Nanobody substitutions against an Actinomadura lipoyl domain-containing protein

Target sequence: MESALVPLVVPQLGTAMDEVAVSRWLVQVGDAVRRGDPVVEIEAAKATSELEAPVDGVVTAIHVAEDAEIEVGQLLAEFEDRS

Starting binder, numbered sequentially along its chain: QVQLQESGGGLVQAGGSLRLSCAASGNTSSINIMGWYRQAPGKERELVASIASQGATTYADSVKGRFTISRDNAKNTVYLQMNSLKPEDTAVYYCAAFRLRDDDDPFLGFVGYVYWGQGTQVTVSS

Predicted starting complex, target first:
């Protein structure tokens, strides 16, 4: 049986992904979430976007601090799938 | 459908180095992230380092500056160069590969599966 671990990664939000950063985390390790819940705000150029929980479950790790610069494909957080 | 073959673990004295390798085989076309996790006795499994197919990396704070992850996409192989090893690095090291599927909504992140290797013991003696 494959693991229930589900990654959250930086998606491609547009054609220019220079200077993308985590603005703030909306959850912390241990929080229960539902798929679609906002979990992190990221800032790209002059716009803020929210990334959402990929599953119903629990936040098990957050790997990137607020204000840190990030890149497309970078692993930001992990969830345990409890659906 | 994905097999992960780890190598490079062993016993090393503090201050020494090891290089871990993990080759993925099977249905690897949708593997986007590979990396290393470790689990010491009595502790939870923790991320050590990950690398995306496009090169973006993430490191645990405890290994930054000492460990380097790299990837050969043509061989679907990830490497972990571990320098300046300390006794607290002693653990079973697991290769992980994430099969990510895009959802219709890019803001949901990726829904995916993780595949694990069998683990390789790294023991750092003082």

Nothing here was measured: all structures and outcomes are computed predictions.

1. Would you kindly say whether the T58I, F110I, V114D variant is predicted to improve on the reference, the best design so far? Prediction: No, a large step backward. In the starting binder, CDR2 residue T58 packs against target H63 and hydrogen-bonds to the target's L75 backbone, while in CDR3, F110 meets target V9 and V114 meets target L5. The variant has no reliable pose. Losing a hydroxyl or placing a charge beside leucine could hurt, but the effects cannot be separated.

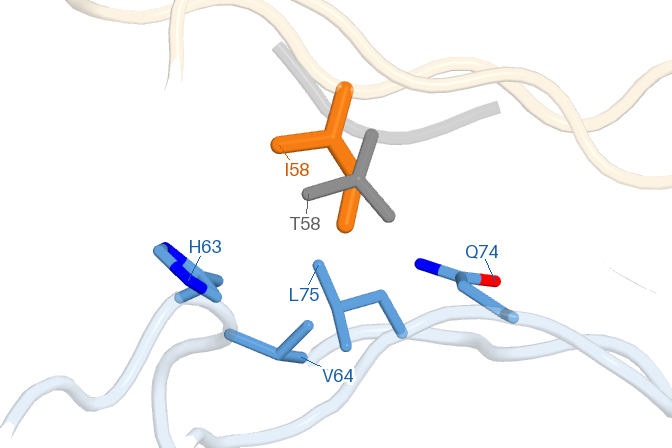
T58I beside target H63, Q74 and L75, with the old side chain gray, the new one orange and target residues blue. Dashes in these pictures mark polar contacts in a single prediction; the text goes by what most predictions agree on, which may be fewer bonds.

2. Could L108H weaken the modelled interaction? Prediction: Unlikely; it should strengthen it. The CDR3 leucine lies against target R35 and E52. Histidine keeps only the E52 packing but adds a hydrogen bond to it, suggesting that this charged patch is a poor home for leucine. Although binder V114 loses contact with target L5, this variant becomes the reference.

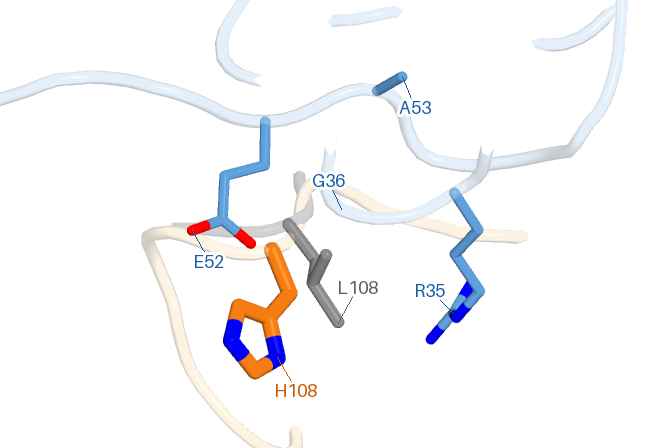
L108H near target R35 and E52.

3. May I ask whether T58K is bad news for predicted binding? Prediction: Yes, very bad news. Replacing this threonine alone leaves the binder without a dependable pose. A long, charged lysine probably cannot reproduce its close fit against target H63 and its hydrogen bond to the target's L75 backbone.

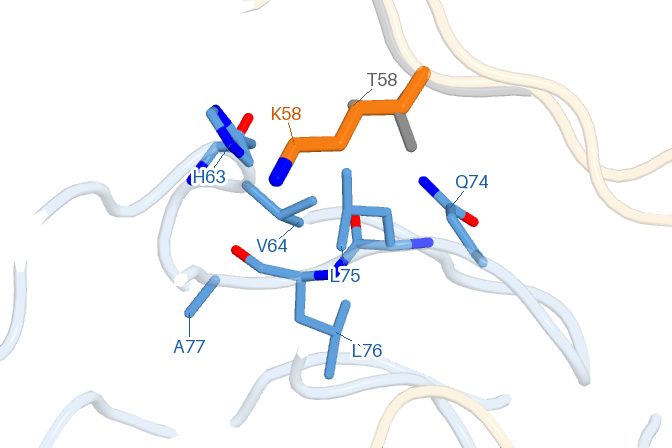
T58K, laid onto the earlier design's pose, near target H63, Q74 and L75.

4. Is the A56S variant predicted to improve on the reference? Prediction: No, it is a long way behind. In CDR2, alanine rests against target E71 and Q74; with serine, no convincing pose emerges. The site may have little room beyond a methyl group, though the contacts do not explain so large an effect.

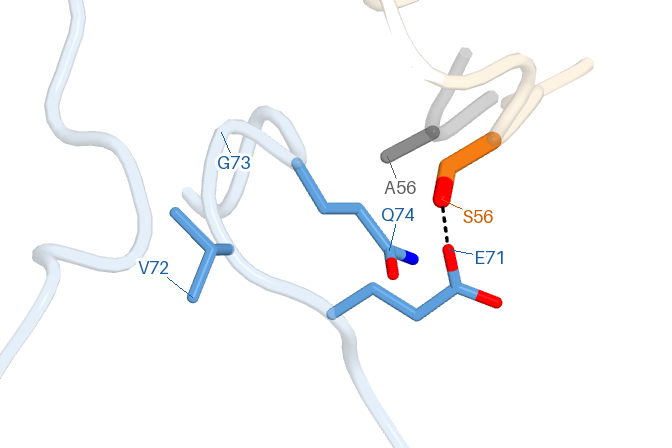
A56S beside target E71 and Q74.

5. Could I33L, F107L and H108A together weaken the modelled interaction? Prediction: Unlikely; they should strengthen it. In CDR1, residue 33 trades target V9 for L75, which binder S50 now also contacts. L107 gives up phenylalanine's packing on target L13 and S49 but retains the backbone hydrogen bond with target E52. A108 only grazes E52, so histidine's hydrogen bond appears dispensable. Better packing around target L75 may contribute, but no substitution can take sole credit. All three enter the reference.

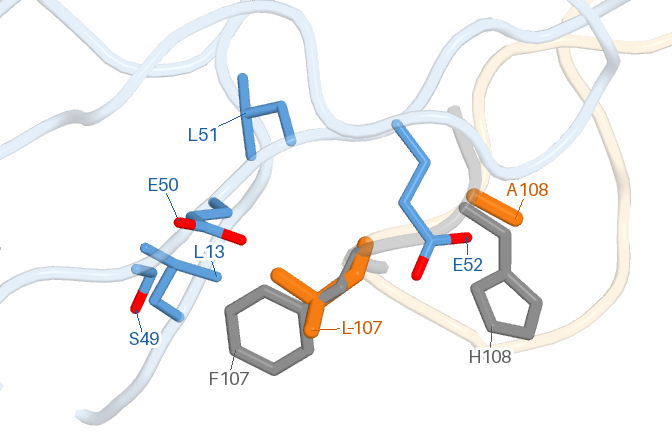
F107L and H108A near target L13, S49 and E52.

6. If you don't mind my asking, is combining A52K, T57F and T58P bad news for predicted binding? Prediction: Yes, very bad news. In the reference, binder A52 sits against target G73, T57 brushes target Q74, and T58 engages target H63 and L75. The variant finds no trustworthy pose. Bulkier side chains may crowd this close approach, and proline removes the hydroxyl at 58, but the blame cannot be divided.

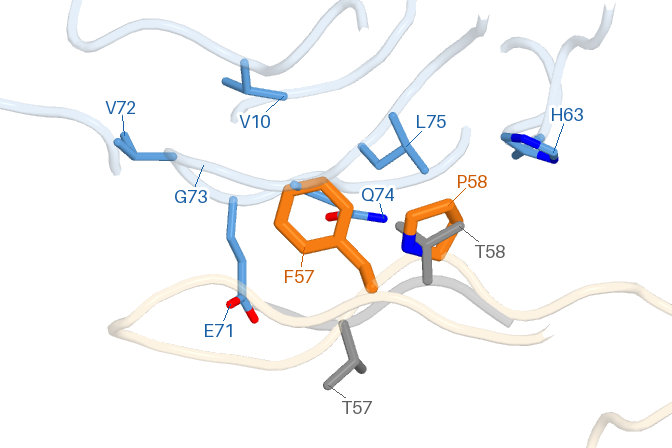
T58P and T57F, laid onto the earlier design's pose, near target H63, Q74 and L75.

7. Would you tell me whether T58S is predicted to improve on the reference? Prediction: No, a major step backward. Serine keeps a hydroxyl, yet loses both the packing on target H63 and the hydrogen bond to target L75, which it now scarcely reaches. Binder S50 also loses L75, while V114 gains target S3. Threonine's methyl group probably both supplies packing and holds the hydroxyl in position.

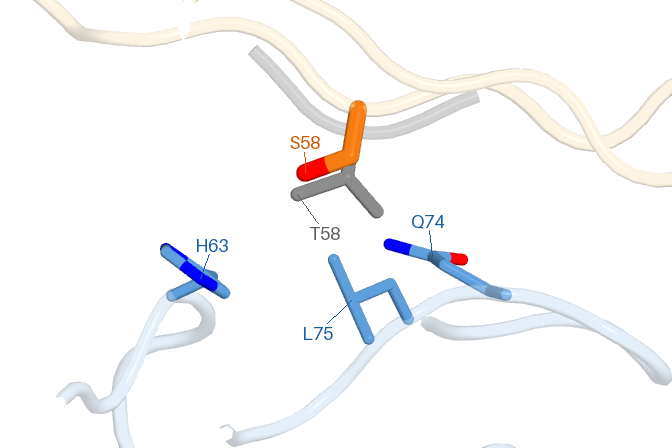
T58S beside target H63 and L75.

8. Could S50N, T57V and G109S weaken the modelled interaction? Prediction: Yes, probably by a lot. N50 still packs against target L75, and V57, like threonine, only skims target Q74. S109 settles against target P54, which glycine merely brushed, but binder L107 loses its backbone hydrogen bond with target E52. The loop may need glycine's flexibility to make that bond, although G109S is not tested alone.

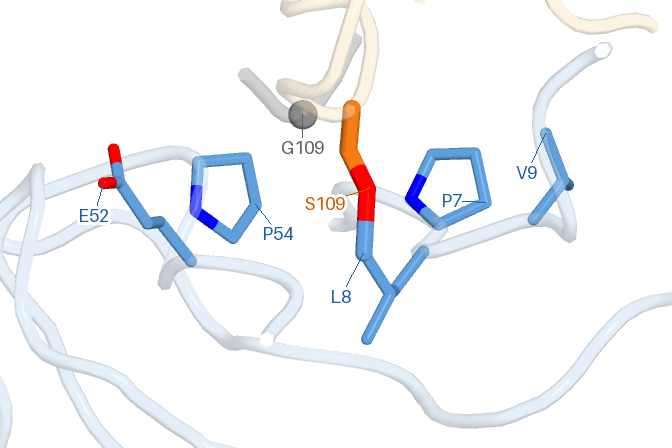
G109S near target L8, E52 and P54.

9. May I ask whether A56N, T58L and F110W are bad news for predicted binding? Prediction: Yes, decidedly bad. In the reference, binder A56 contacts target E71 and Q74, T58 holds target H63 and L75, and F110 lies against target P7. No reliable pose remains. Positions 56 and 58 have each proved sensitive alone, so this says little about tryptophan at 110.

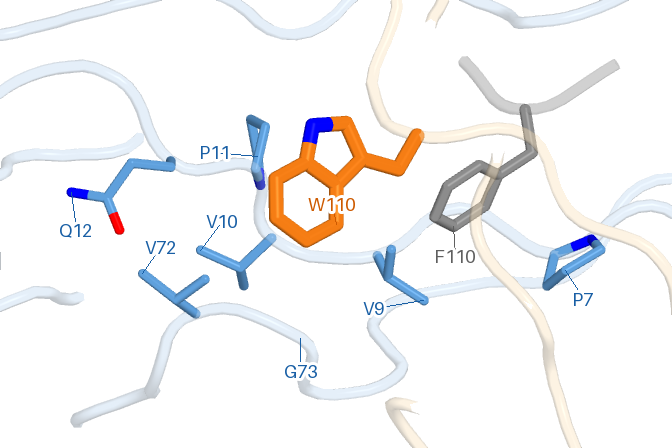
F110W near target P7 and V9.

10. Is F110Q predicted to be an improvement on the reference? Prediction: Yes, an improvement. Phenylalanine packs against target P7, whereas glutamine only brushes target V6, P7, V9 and P54. The new packing comes elsewhere: binder L100 meets target P7 and V9, and V114 meets target S3. Removing the ring plausibly lets leucine settle onto this nonpolar patch. F110Q joins the reference.

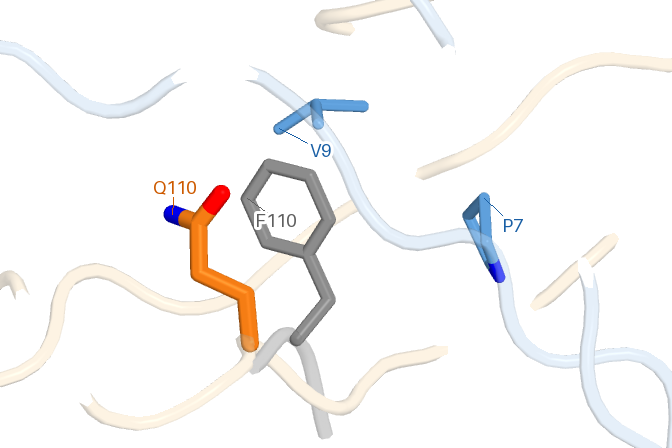
F110Q beside target P7 and V9.

11. Could Q54L weaken the modelled interaction? Prediction: Unlikely; it should stay similar. The CDR2 glutamine makes only glancing contact with target V72 and G73, and leucine just grazes V72. Binder V114 loses target S3 with little apparent cost. Position 54 seems too peripheral for a nonpolar side chain to help, and the reference keeps glutamine.

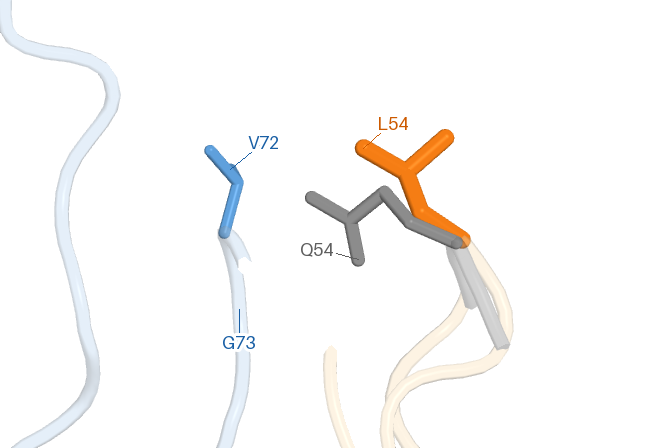
Q54L near target V72 and G73.

12. Might I ask whether S50I, A52N and V111F are bad news for predicted binding? Prediction: Yes, very bad news. I50 keeps the contact with target L75, N52 adds a hydrogen bond to the target's G73 backbone, and residue 111 moves from target P54 to P7 and V9. However, the pose shifts: binder L33 loses target L75, while A56 loses its packing and T57 its backbone hydrogen bond with target Q74. Together, the larger side chains seem to displace more than they add.

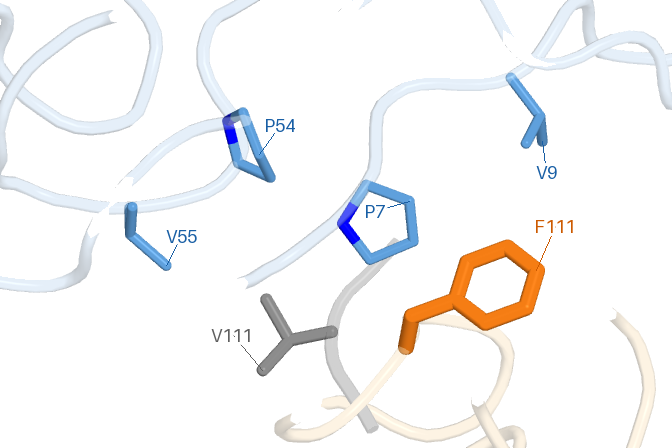
V111F near target P7, V9 and P54.

13. Would you kindly say whether D103G is predicted to improve on the reference? Prediction: No, roughly equal. This CDR3 aspartate forms a salt bridge with target R35 in the starting design, but hardly reaches it in the reference. Glycine makes no lasting contact, so there is apparently little left to lose. The reference retains D103.

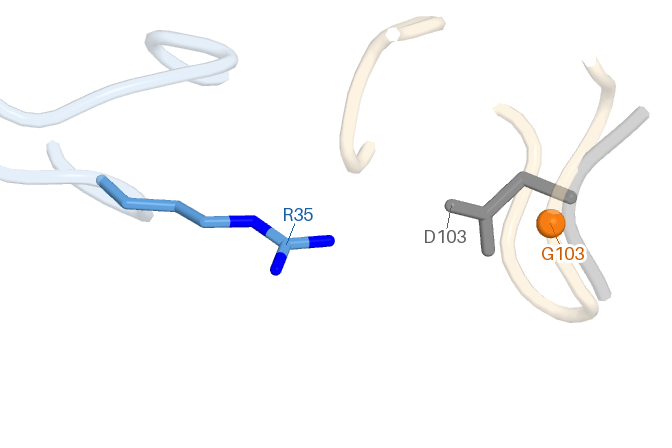
D103G near target R35.

14. Could A56V, L100Q and L107T weaken the modelled interaction? Prediction: Yes, probably severely. V56 still meets target E71 and Q74, but Q100 abandons target P7 and V9, and T107 loses the backbone bond with target E52. The pose shifts, separating binder S50 from target L75 and breaking binder T57's bond to target Q74. Binder Q54 and R101 gain hydrogen bonds to the target backbone at V72 and P54, respectively, and binder D105 leaves the like-charged target E52, yet these changes do not compensate. Lost leucine packing at 100 is one plausible cause among several.

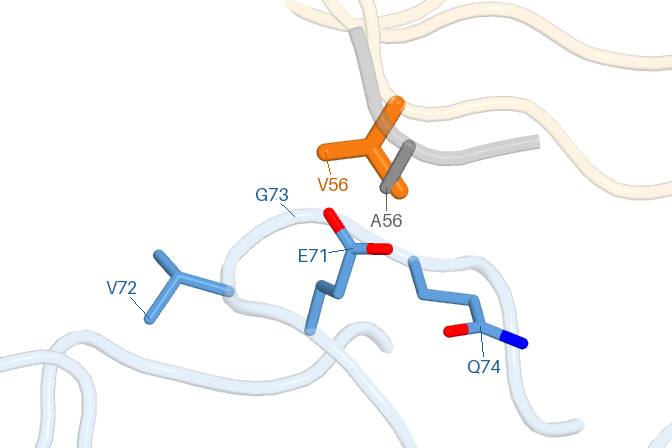
A56V beside target E71 and Q74.

15. May I ask whether S50L, Q54M and L100I are bad news for predicted binding? Prediction: Yes, very bad news. In the reference, binder S50 packs against target L75, Q54 skims target V72 and G73, and L100 covers target P7 and V9. The variant yields no dependable pose. Since position 54 tolerates leucine, extra bulk at 50 or altered branching at 100 seems the likelier cause.

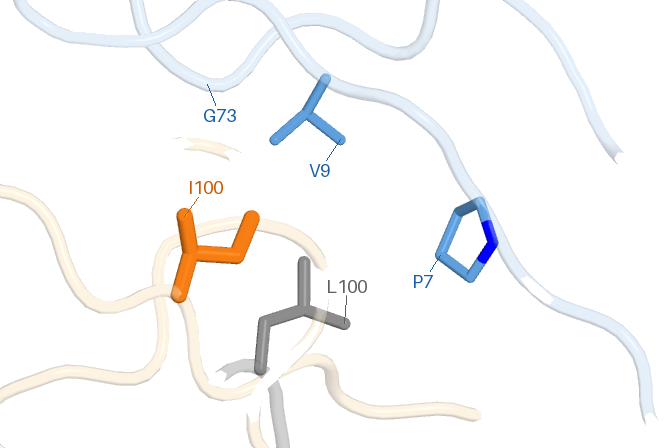
L100I near target P7 and V9.

16. Is the D105N variant predicted to improve on the reference? Prediction: No, about level. The CDR3 aspartate sits close to target E52, another negative charge. Neutral asparagine removes that pairing but makes only faint contact with E52. Any repulsion is presumably mild, perhaps screened by water, and the reference keeps D105.

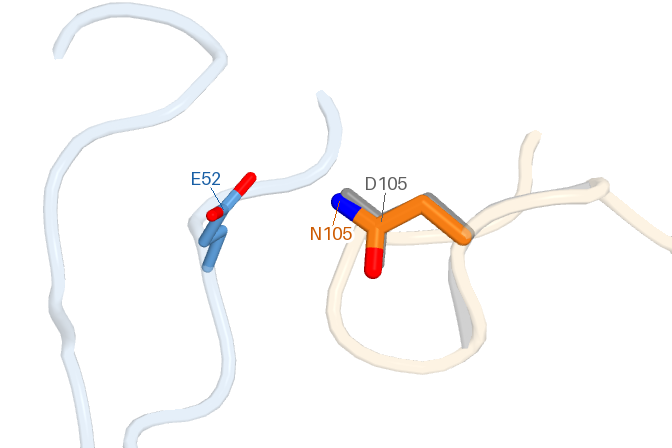
D105N near target E52.

17. Could L33M weaken the modelled interaction? Prediction: Yes, probably greatly. Methionine keeps leucine's contacts with target P7 and L75 and adds target V9. Meanwhile, binder L100 loses V9, and binder T57 loses its backbone hydrogen bond to target Q74. The longer side chain may compete with L100 and nudge CDR2 out of place. The reference keeps L33.

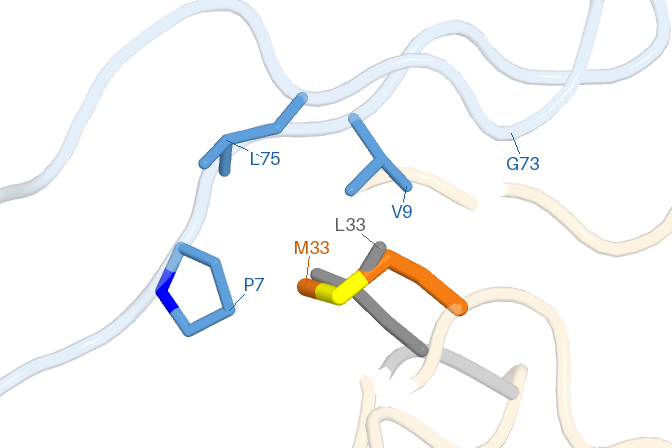
L33M near target P7, V9 and L75.

The best design overall is the variant from trial 10, carrying I33L, F107L, L108A and F110Q. It is predicted to bind far better than the starting design, with a confidently modelled interface.

Final binder: QVQLQESGGGLVQAGGSLRLSCAASGNTSSINLMGWYRQAPGKERELVASIASQGATTYADSVKGRFTISRDNAKNTVYLQMNSLKPEDTAVYYCAAFRLRDDDDPLAGQVGYVYWGQGTQVTVSS

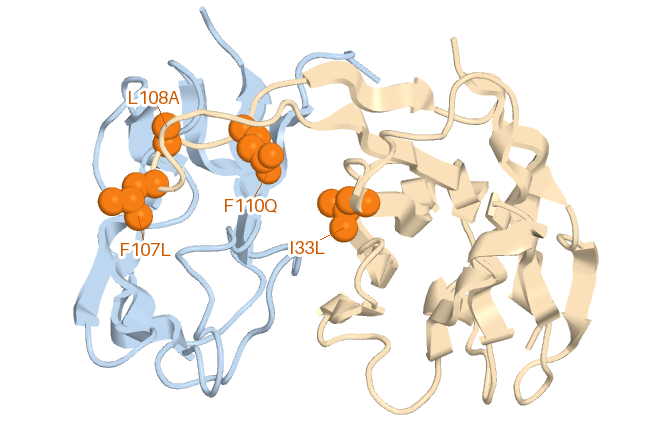
The final complex, with the target pale blue, the binder pale orange and side chains that differ from the start as orange spheres.

Against this target, the predictions favor a compact CDR2 fitted to the target's H63 and E71 to L75. Binder position 58 needs threonine, apparently for both its methyl and its hydroxyl, and position 56 favors alanine. Binder S50 and A52 are best left small, although larger residues there are tested only in combinations.

The target's nonpolar residues favor well-fitted hydrophobic partners: binder L33 on target P7 and L75, L100 on P7 and V9, F98 on L5 and P7, and V111 on P54. The unvaried framework adds binder L47 on target H63 and L75, and Y37 and W116 on target L5, with Y37 also hydrogen-bonding to target E78. Target E52 is held through the backbone of binder L107 and G109, so alanine suffices at binder position 108, while glutamine is preferred to phenylalanine at 110.

The tested substitutions at binder positions 54, 103 and 105 make little difference. The predictions argue against replacing binder T58 or A56, using methionine at 33, or adding contacts that dislodge neighboring packing and backbone hydrogen bonds.